The target was the nitrite reductase NAD(P)H small subunit from Anaeromyxobacter, or possibly one domain of it: MRLTVCRLADLPAHQGYLVEVAGEAIALFRVGDEVHAVENGCPHRGGPLAFGDLRGGTVFCPLHAWGFDVRTGRCDEFPEASLRTFAVHVEGDEVQIEL

The starting binder was a nanobody (VHH) of 123 residues: QLQLVETGGGLVKPGGSLRLSCVVSGFTVSKNPMAWVRQAPGKELEWVSTIFQIINETYYEDSVRGRFTISTDNAKNTLYLQMSSLKPEDTAVYYCARYVGPGTRGQPGYDPWGQGTQVTVSS

Co-folded model of the target and the binder:
């Protein structure tokens, strides 16, 4: 099932965008023409990844700056600390998450 | 000119309590993520707690969870850290700081910082 969660224009360039969909807190990130979605809670201490610093497809948790690839959810420094990812579809101006 | 002033530190016995205050001027605590960070003698800075008021969320380092509570008084533009069940390992200089997001390489960015207040837990 695809759910529209925001407009493409809502997504900031250097930070994520927090949405709540079906009881899930999901952080959206725009990298170039792509949009990626991961769970919002950092596996380290639960920090809100949507408010982390986004650089070059990597988001840094605002609590301890663990870095996660927003496309894959992987943490290079701690590979066992992966994030759930969600499929994203962009149709026109709409950003849709597949649940 | 941004200013953070911490008070409330002191000497306390193990098991005791202290309440730290951080009076903020130049920006509002309600619109900025605010943190407490500490540094024990000879150790690196250690994040303690952060409050993100915009999303009504608080976060704690594991060793202080259940013992420390971060809060604010928006009318007084003040950040607090209520500390209870204090242990000798909580001995440190405690700083309040504003998280600013775009930190340098792999580090959260804080600007500004307070001057710190000493907490000493000793029998």
């Amino acid at each position: 099932m695809r759910l529209t969660v925001c407009r493409l224009a809502d997504l900031p360039a250097h930070q994520g965008y927090l949405v709540e969909v079906a009881g899930e807190a999901i952080a959206l990130f725009r990298v170039g023409d792509e949009v990626h979605a991961v769970e919002n809670g950092c596996p380290h201490r639960g920090g809100p990844l949507a408010f982390g610093d986004l650089r070059g497809g990597t988001v840094f948790c605002p609590l301890h700056a663990w870095g996660f690839d927003v496309r894959t959810g992987r943490c290079d420094e701690f590979p066992e600390a992966s994030l759930r990812t969600f499929a994203v579809h962009v149709e026109g101006d709409e950003v849709q998450i597949e649940l | 000119q941004l200013q953070l002033v911490e008070t409330g530190g002191g000497l306390v016995k193990p098991g005791g309590s202290l309440r730290l205050s951080c009076v903020v001027s130049g920006f509002t605590v309600s619109k900025n993520p605010m943190a407490w960070v500490r540094q024990a003698p000879g150790k690196e800075l250690e994040w303690v707690s952060t409050i993100f008021q915009i999303i009504n969320e608080t976060y704690y380092e594991d060793s202080v969870r259940g013992r420390f509570t971060i809060s604010t008084d928006n009318a007084k533009n003040t950040l607090y850290l209520q500390m209870s069940s204090l242990k000798p390992e909580d001995t440190a200089v405690y700083y309040c700081a504003r998280y600013v997001g775009p930190g340098t390489r792999g580090q959260p960015g804080y600007d500004p910082w307070g001057q710190g207040t000493q907490v000493t837990v000793s029998s």

Residues are numbered sequentially along each chain, rather than by an antibody scheme. The site consisted mostly of target loops, with a hydrophobic patch formed by P48, P62, L63 and the helical residue F51. The binder covered this patch with T50, F52, I55 and Y59 of CDR2. In its framework, W47 rested on target L63 and H64, while E61 and D62 formed salt bridges with target R45. In CDR3, Y99 met target P62, P102 met target D53, and P108 lay against target H64 and A65.

All structures and binding outcomes here were computed, and none was measured. Each mutant was compared with the parent sequence, meaning the best design up to that point.

## Mutant 1: Y99F and G106Q

Together, the CDR3 changes Y99F and G106Q were predicted to weaken binding. Y99 had rested on target P62, and G106 had only grazed target H64 and A65. The mutant could not be placed reliably on the target, so the cost could have come from the missing hydroxyl, the bulk added at the glycine, or both.

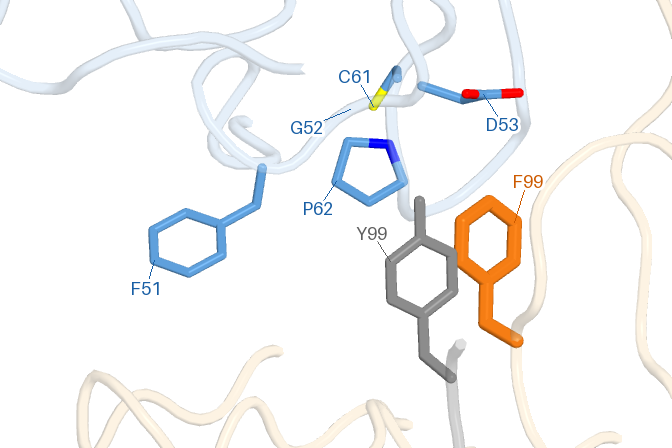
Y99F is shown with target F51, G52, D53, C61 and P62, with the old side chain gray, the new one orange and target residues blue, as in all close-ups. Each close-up shows one of several predicted models, with close polar atoms joined by dashes; the text follows the consensus of the predictions, so the two can differ.

## Mutant 2: P102L

P102L in CDR3 gave a predicted gain and was carried forward. Proline had simply leaned on target D53. Leucine lay against the target strand residues D53, R55 and F60, and its backbone formed hydrogen bonds to D53 and R55. Replacing proline frees a backbone NH and relaxes the loop, which may have mattered as much as the new side chain.

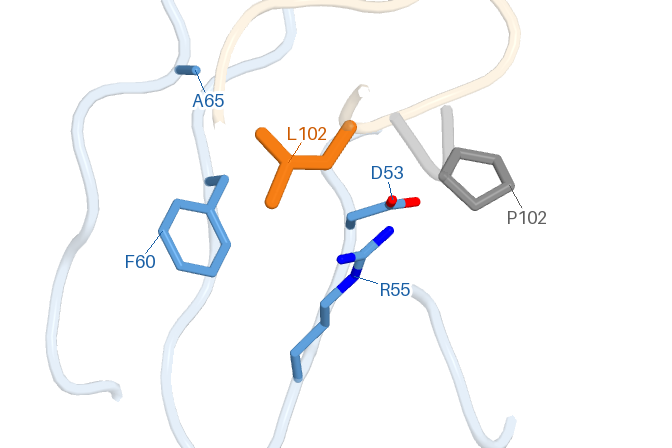
P102L is shown with target D53, R55, F60 and A65, with the old binder overlaid on the new pose.

## Mutant 3: G101R

With G101R in CDR3, the design ranked far worse. Glycine had made only slight contact with target D53. An arginine near an aspartate might seem attractive, but no dependable complex emerged. In this sequence, the loop may have needed glycine's flexibility or small size.

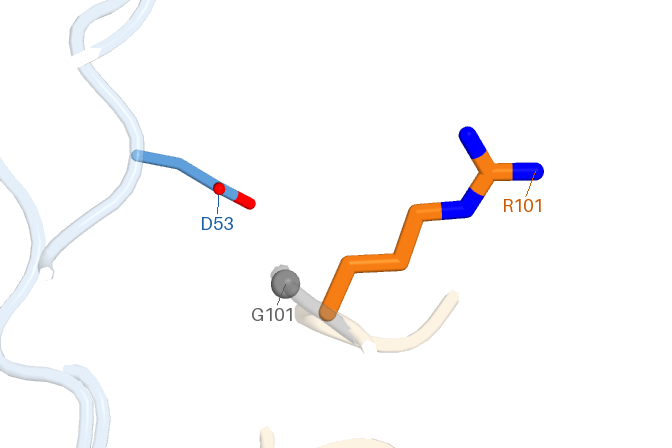
G101R is shown beside target D53.

## Mutant 4: I55M

The CDR2 change I55M was computed to be strongly unfavorable. Isoleucine had sat against target P48 and F51, whereas the methionine mutant had no well-defined placement. Both side chains are hydrophobic, so the result suggested that this patch preferred a compact, branched shape to a long, flexible one.

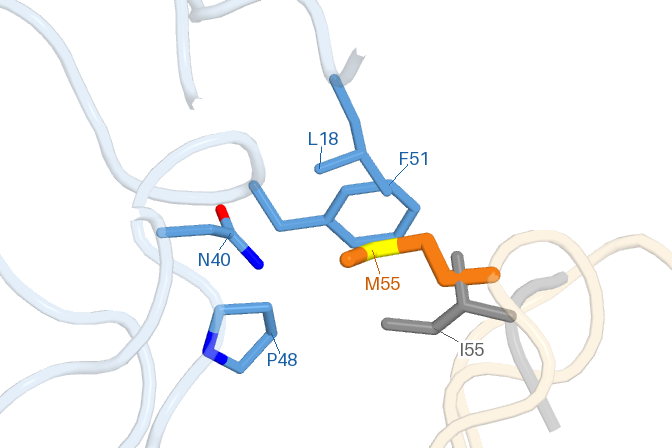
I55M is shown with target L18, N40, P48 and F51.

## Mutant 5: Q107E

A large predicted loss followed Q107E in CDR3. Glutamine had merely brushed target A65, and the mutant's position on the target was uncertain, so the contacts did not explain the loss. One possibility was that a negative charge suited CDR3 poorly, since the loop already faced the acidic target residue D53.

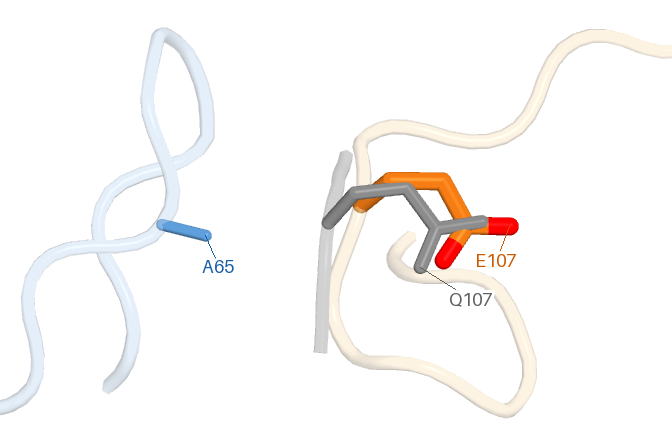
Q107E is shown beside target A65.

## Mutant 6: N56D and L102N

Combining N56D in CDR2 with L102N in CDR3 was predicted to strengthen binding, and this mutant became the parent sequence. Position 56 had no consistent target contact before or after. N102 kept the backbone hydrogen bond to target D53 but gave up leucine's packing and its bond to target R55.

Other CDR3 residues gained contacts: Y99 bonded to the backbone of target D53, the G103 backbone bonded to target R55, and R105 settled against target F60. A better fit of the whole loop was a plausible reason for the gain, although neither change was tested alone.

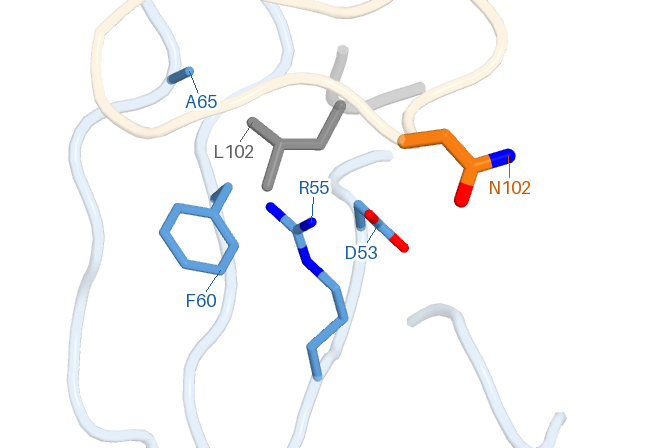
L102N is shown with target D53, R55, F60 and A65.

## Mutant 7: V29I, T58A and N102R

The mutant carrying V29I, T58A and N102R ranked worse. Neither position 29 in CDR1 nor position 58 in CDR2 engaged the target steadily in either form. R102 only skimmed target D53, losing the backbone hydrogen bond, and binder R105 lost the salt bridge it had made with target E77 in the parent sequence. The arginine may have disturbed the loop, though indirect effects of the other changes remained possible.

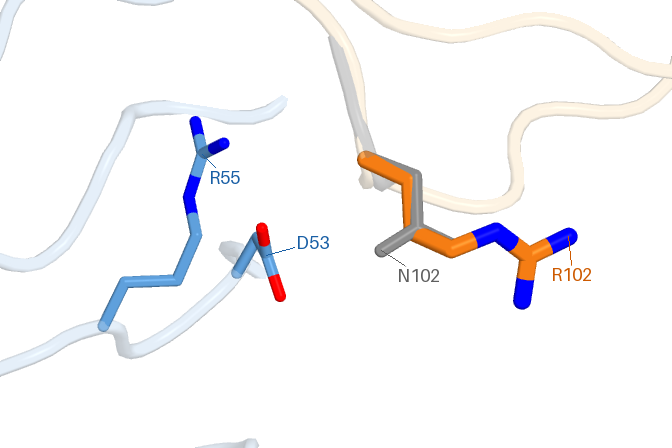
N102R is shown with target D53 and R55.

## Mutant 8: I54P, T104L and R105L

I54P in CDR2, with T104L and R105L in CDR3, was predicted to weaken binding greatly. I54 had contacted target F51, T104 had lightly touched target A65, and R105 had lain against target F60 while pairing with target E77. No reliable arrangement was found for the mutant. Leucine cannot form a salt bridge and proline could have distorted CDR2, but these effects could not be separated.

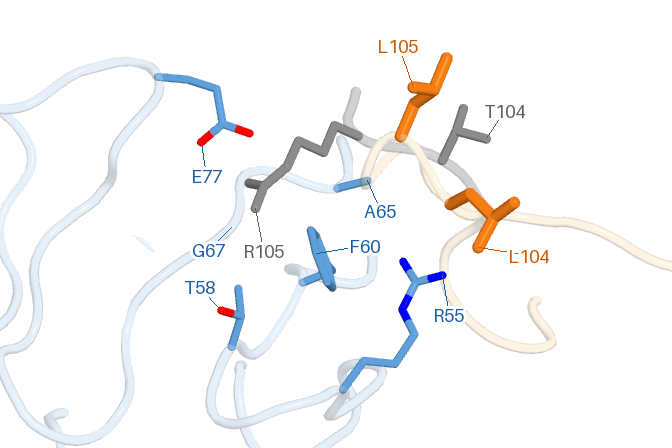
R105L and T104L are overlaid on the earlier design's pose, with target R55, T58, F60, A65, G67 and E77.

## Mutant 9: N102P and Q107H

The CDR3 pair N102P and Q107H ranked far worse. Proline rested on target D53 and F60 but lacked the backbone hydrogen bond to D53. The contacts that binder Y99, G103 and R105 had gained in mutant 6 also disappeared. Position 107 stayed at the fringe of the interface near target A65, making proline the likelier, though unproven, cause.

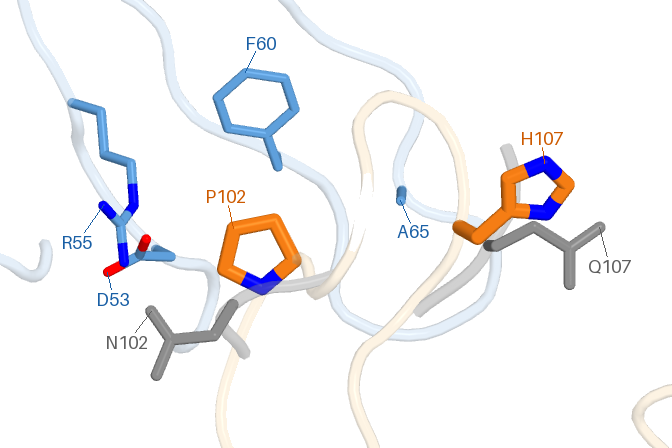
N102P and Q107H are shown with target D53, R55, F60 and A65, with the old binder overlaid on the new pose.

## Mutant 10: Y59N

Y59N in CDR2 brought a large predicted loss. Tyrosine had spread across target G46, G47, P48 and L63, and the mutant could not be positioned with confidence. Glycines leave the backbone exposed for a flat ring to lie on, and asparagine was probably too short and polar to cover that surface.

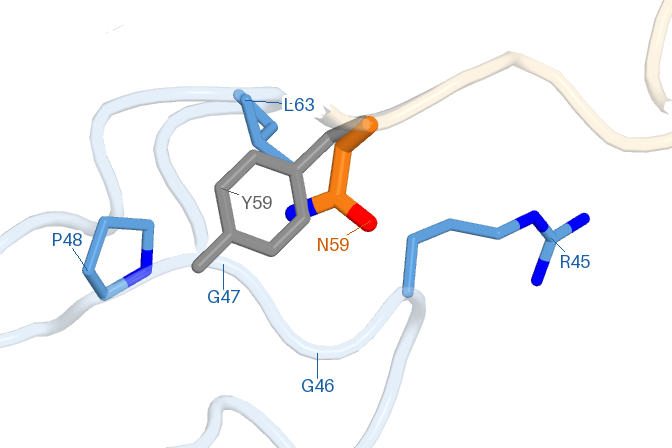
Y59N is overlaid on the earlier design's pose, with target R45, G46, G47, P48 and L63.

## Mutant 11: Y59M and G106T

Y59M with G106T was computed to be highly unfavorable. Methionine still reached target G46, G47, P48 and L63, and binder P33 gained contact with target F51. However, the parent sequence's backbone-to-backbone hydrogen bond between G106 and target A65 was lost, as was the bond from binder Y99 to target D53. Threonine may have displaced CDR3, and methionine may have fitted the same neighbors less well than a ring did.

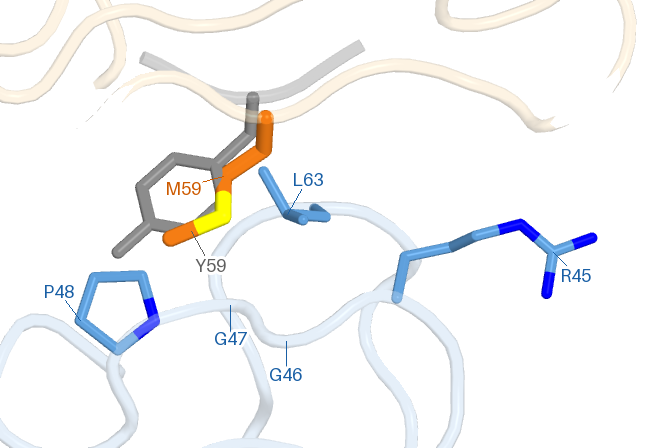
Y59M is shown with target R45, G46, G47, P48 and L63.

## Mutant 12: V29L, G101R and Q107H

V29L, G101R and Q107H together ranked better, and all three entered the parent sequence. L29 made no lasting target contact, and H107, like glutamine, only grazed target H64 and A65. Where glycine had scarcely reached target D53, R101 lay against target Q15, G52 and D53, forming hydrogen bonds to Q15 and the backbone of target F51 and G52. Binder Y99 and N102 lost their bonds to target D53.

The arginine's contacts plausibly outweighed those losses, but G101R alone had ranked far worse in mutant 3. Its value therefore seemed to depend on the surrounding sequence, which now differed at positions 29, 56, 102 and 107.

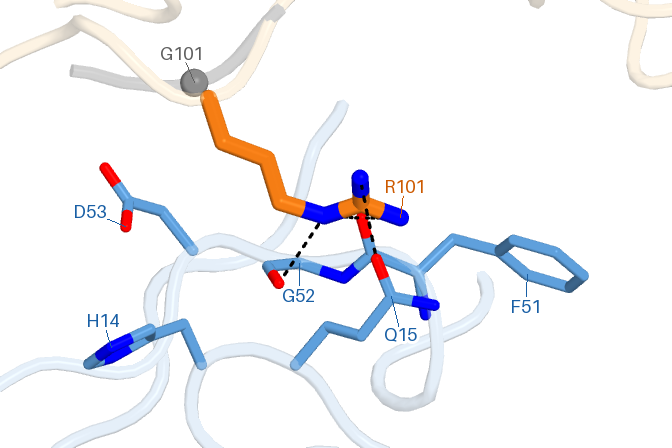
G101R is shown with target H14, Q15, F51, G52 and D53.

## Mutant 13: F52I and R105K

Pairing F52I in CDR2 with R105K in CDR3 was predicted to weaken binding sharply. F52 had covered target P48, F51 and P62, while R105 had engaged target F60 and E77. The mutant gave no trustworthy complex. Although the changes preserved hydrophobicity and charge, each removed a flat group, the phenyl ring or the guanidinium, whose shape may have mattered.

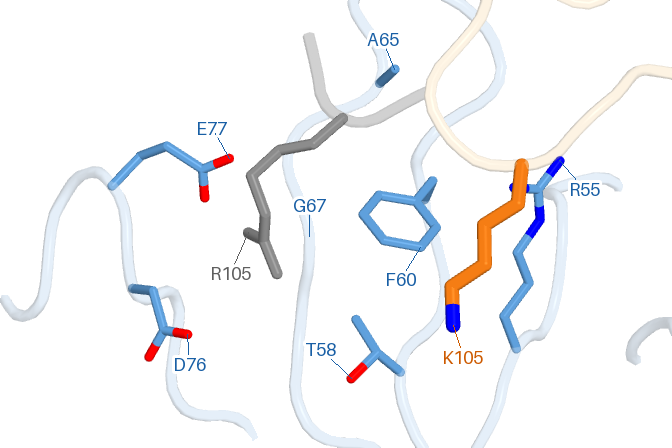
R105K is overlaid on the earlier design's pose, with target R55, T58, F60, A65, G67, D76 and E77.

## Mutant 14: I55E, Y59F and G103R

I55E, Y59F and G103R produced a large predicted loss. The placement of the mutant was unresolved, leaving only the old contacts as clues. I55E put a charge where isoleucine had met target P48 and F51, and Y59F removed the hydroxyl from the ring over target G46 and G47. G103R added bulk where the backbone had bonded to target R55. Any of these could have contributed.

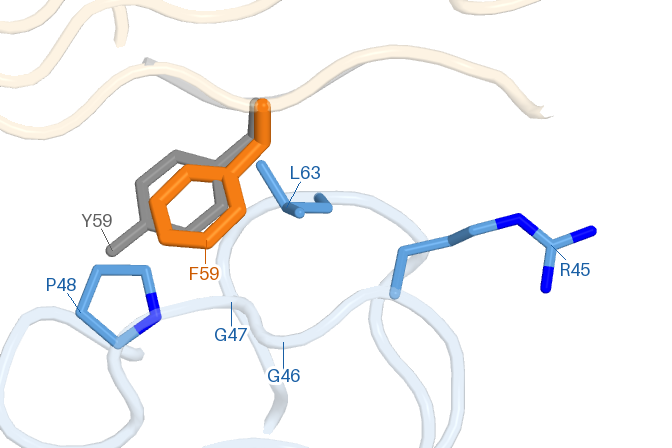
Y59F is overlaid on the earlier design's pose, with target R45, G46, G47, P48 and L63.

## Mutant 15: F52R, I55M and G106V

With F52R, I55M and G106V, the design ranked far worse. F52 and I55 had shared target P48 and F51, and G106 had bonded to the backbone of target A65. No convincing binding mode remained. I55M had already been unfavorable alone, and a charge on the hydrophobic patch and a branched residue at 106 probably added to the cost.

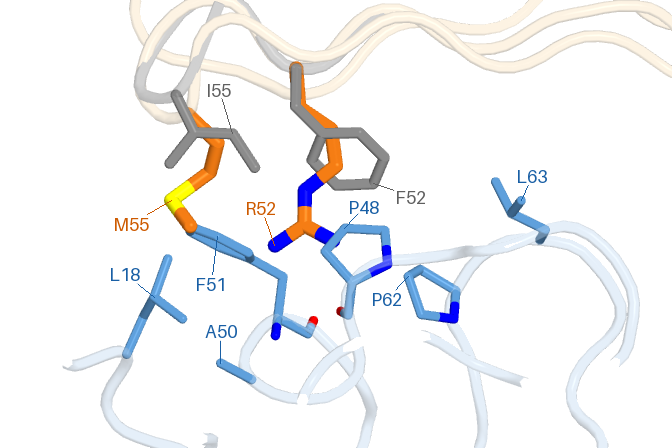
F52R and I55M are overlaid on the earlier design's pose, with target L18, P48, A50, F51, P62 and L63.

## Mutant 16: N102P

On its own, N102P was computed to be strongly unfavorable. Both residues made only glancing contact with target D53 and R55, but neighboring binder R101 lost its hydrogen bond to the backbone of target G52. Together with mutants 2 and 9, this suggested that proline at 102 restricted the shapes CDR3 could adopt against the target.

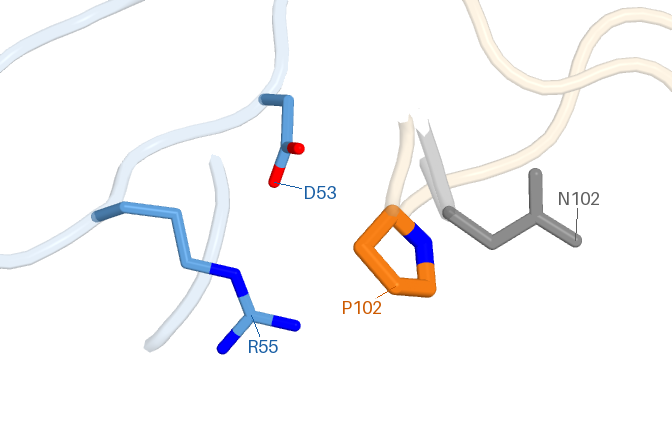
N102P is shown with target D53 and R55.

## Mutant 17: I54F, I55L and G106S

The combination of I54F, I55L and G106S was predicted to weaken binding substantially. Both CDR2 isoleucines had touched target F51, with I55 also reaching target P48, and the mutant could not be placed reliably. Reshaping this pair may have spoiled a close fit, or serine may have disrupted the backbone bond from position 106 to target A65.

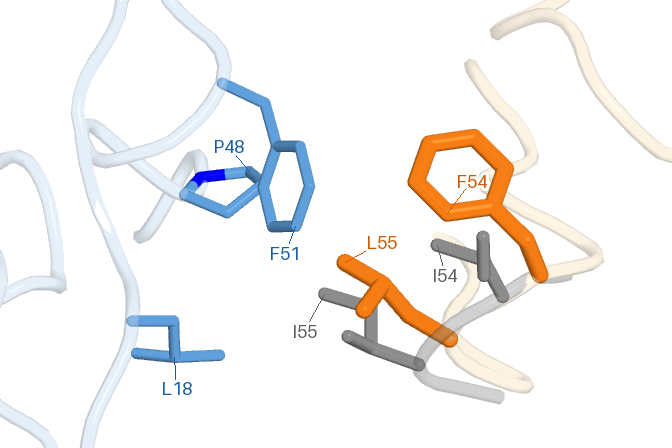
I55L and I54F are shown with target L18, P48 and F51.

## Mutant 18: G106A

G106A in CDR3 led to a large predicted loss. The backbone hydrogen bond with target A65 gave way to faint contact with target H64 and A65. Binder R105 lost its salt bridge with target E77, and P108 exchanged contact with target A65 for L63. New contacts from binder Y99 and R101 to target F51 did not compensate. Since one methyl group was enough, the loop probably needed glycine's close approach or unusual backbone angles, consistent with every other mutant altered here.

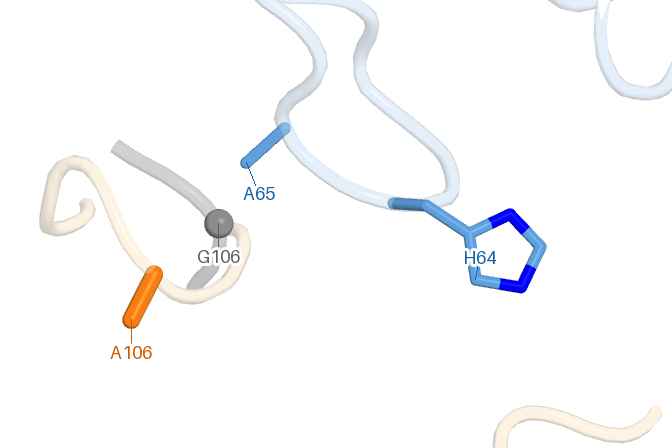
G106A is shown with target H64 and A65.

## The resulting design

Mutant 12 was the best overall and ranked far better than the start, although its predicted interface was only moderately confident. Relative to the starting binder, it carried V29L, N56D, G101R, P102N and Q107H.

Its sequence was: QLQLVETGGGLVKPGGSLRLSCVVSGFTLSKNPMAWVRQAPGKELEWVSTIFQIIDETYYEDSVRGRFTISTDNAKNTLYLQMSSLKPEDTAVYYCARYVRNGTRGHPGYDPWGQGTQVTVSS

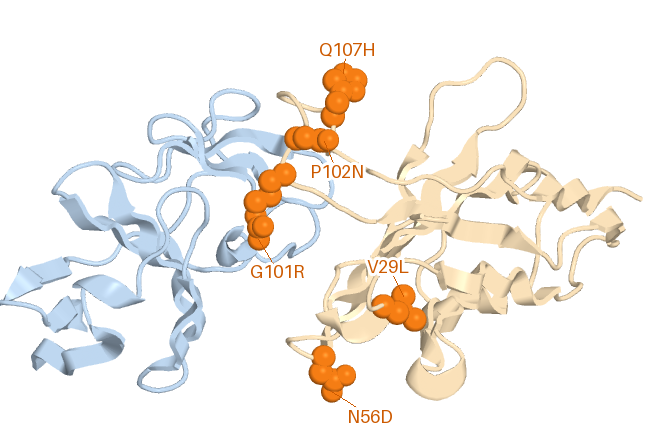
The whole final complex is shown with the target pale blue, the binder pale orange and the side chains that differ from the start as orange spheres.

## What the predictions favored

Over the target's hydrophobic patch, the predictions favored keeping the original CDR2 contacts. These were aromatic F52 on target P48, F51 and P62, aromatic Y59 across target G46, G47, P48 and L63, and branched I54 and I55 on target F51. Binder W47 and T50 on target L63, P108 on target H64 and A65, and acidic E61 and D62 beside target R45 also supported the modelled interface, but were never varied.

CDR3 offered more room for improvement. The favored loop kept Y99 on target P62, glycines at 103 and 106 for backbone bonds to target R55 and A65, and R105 against target F60 and E77. It had asparagine at 102, where leucine also ranked above proline. Arginine at 101 reached target Q15 and the nearby backbone, but was favored only alongside the other retained changes.

The clearest things to avoid were proline at 102, any side chain at 106, glutamate at 107, a small polar residue at 59 and even a mild swap such as methionine at 55. Overall, the predictions favored a closely fitting hydrophobic CDR2 beside a CDR3 able to bring its backbone and arginines within hydrogen-bonding reach of the target.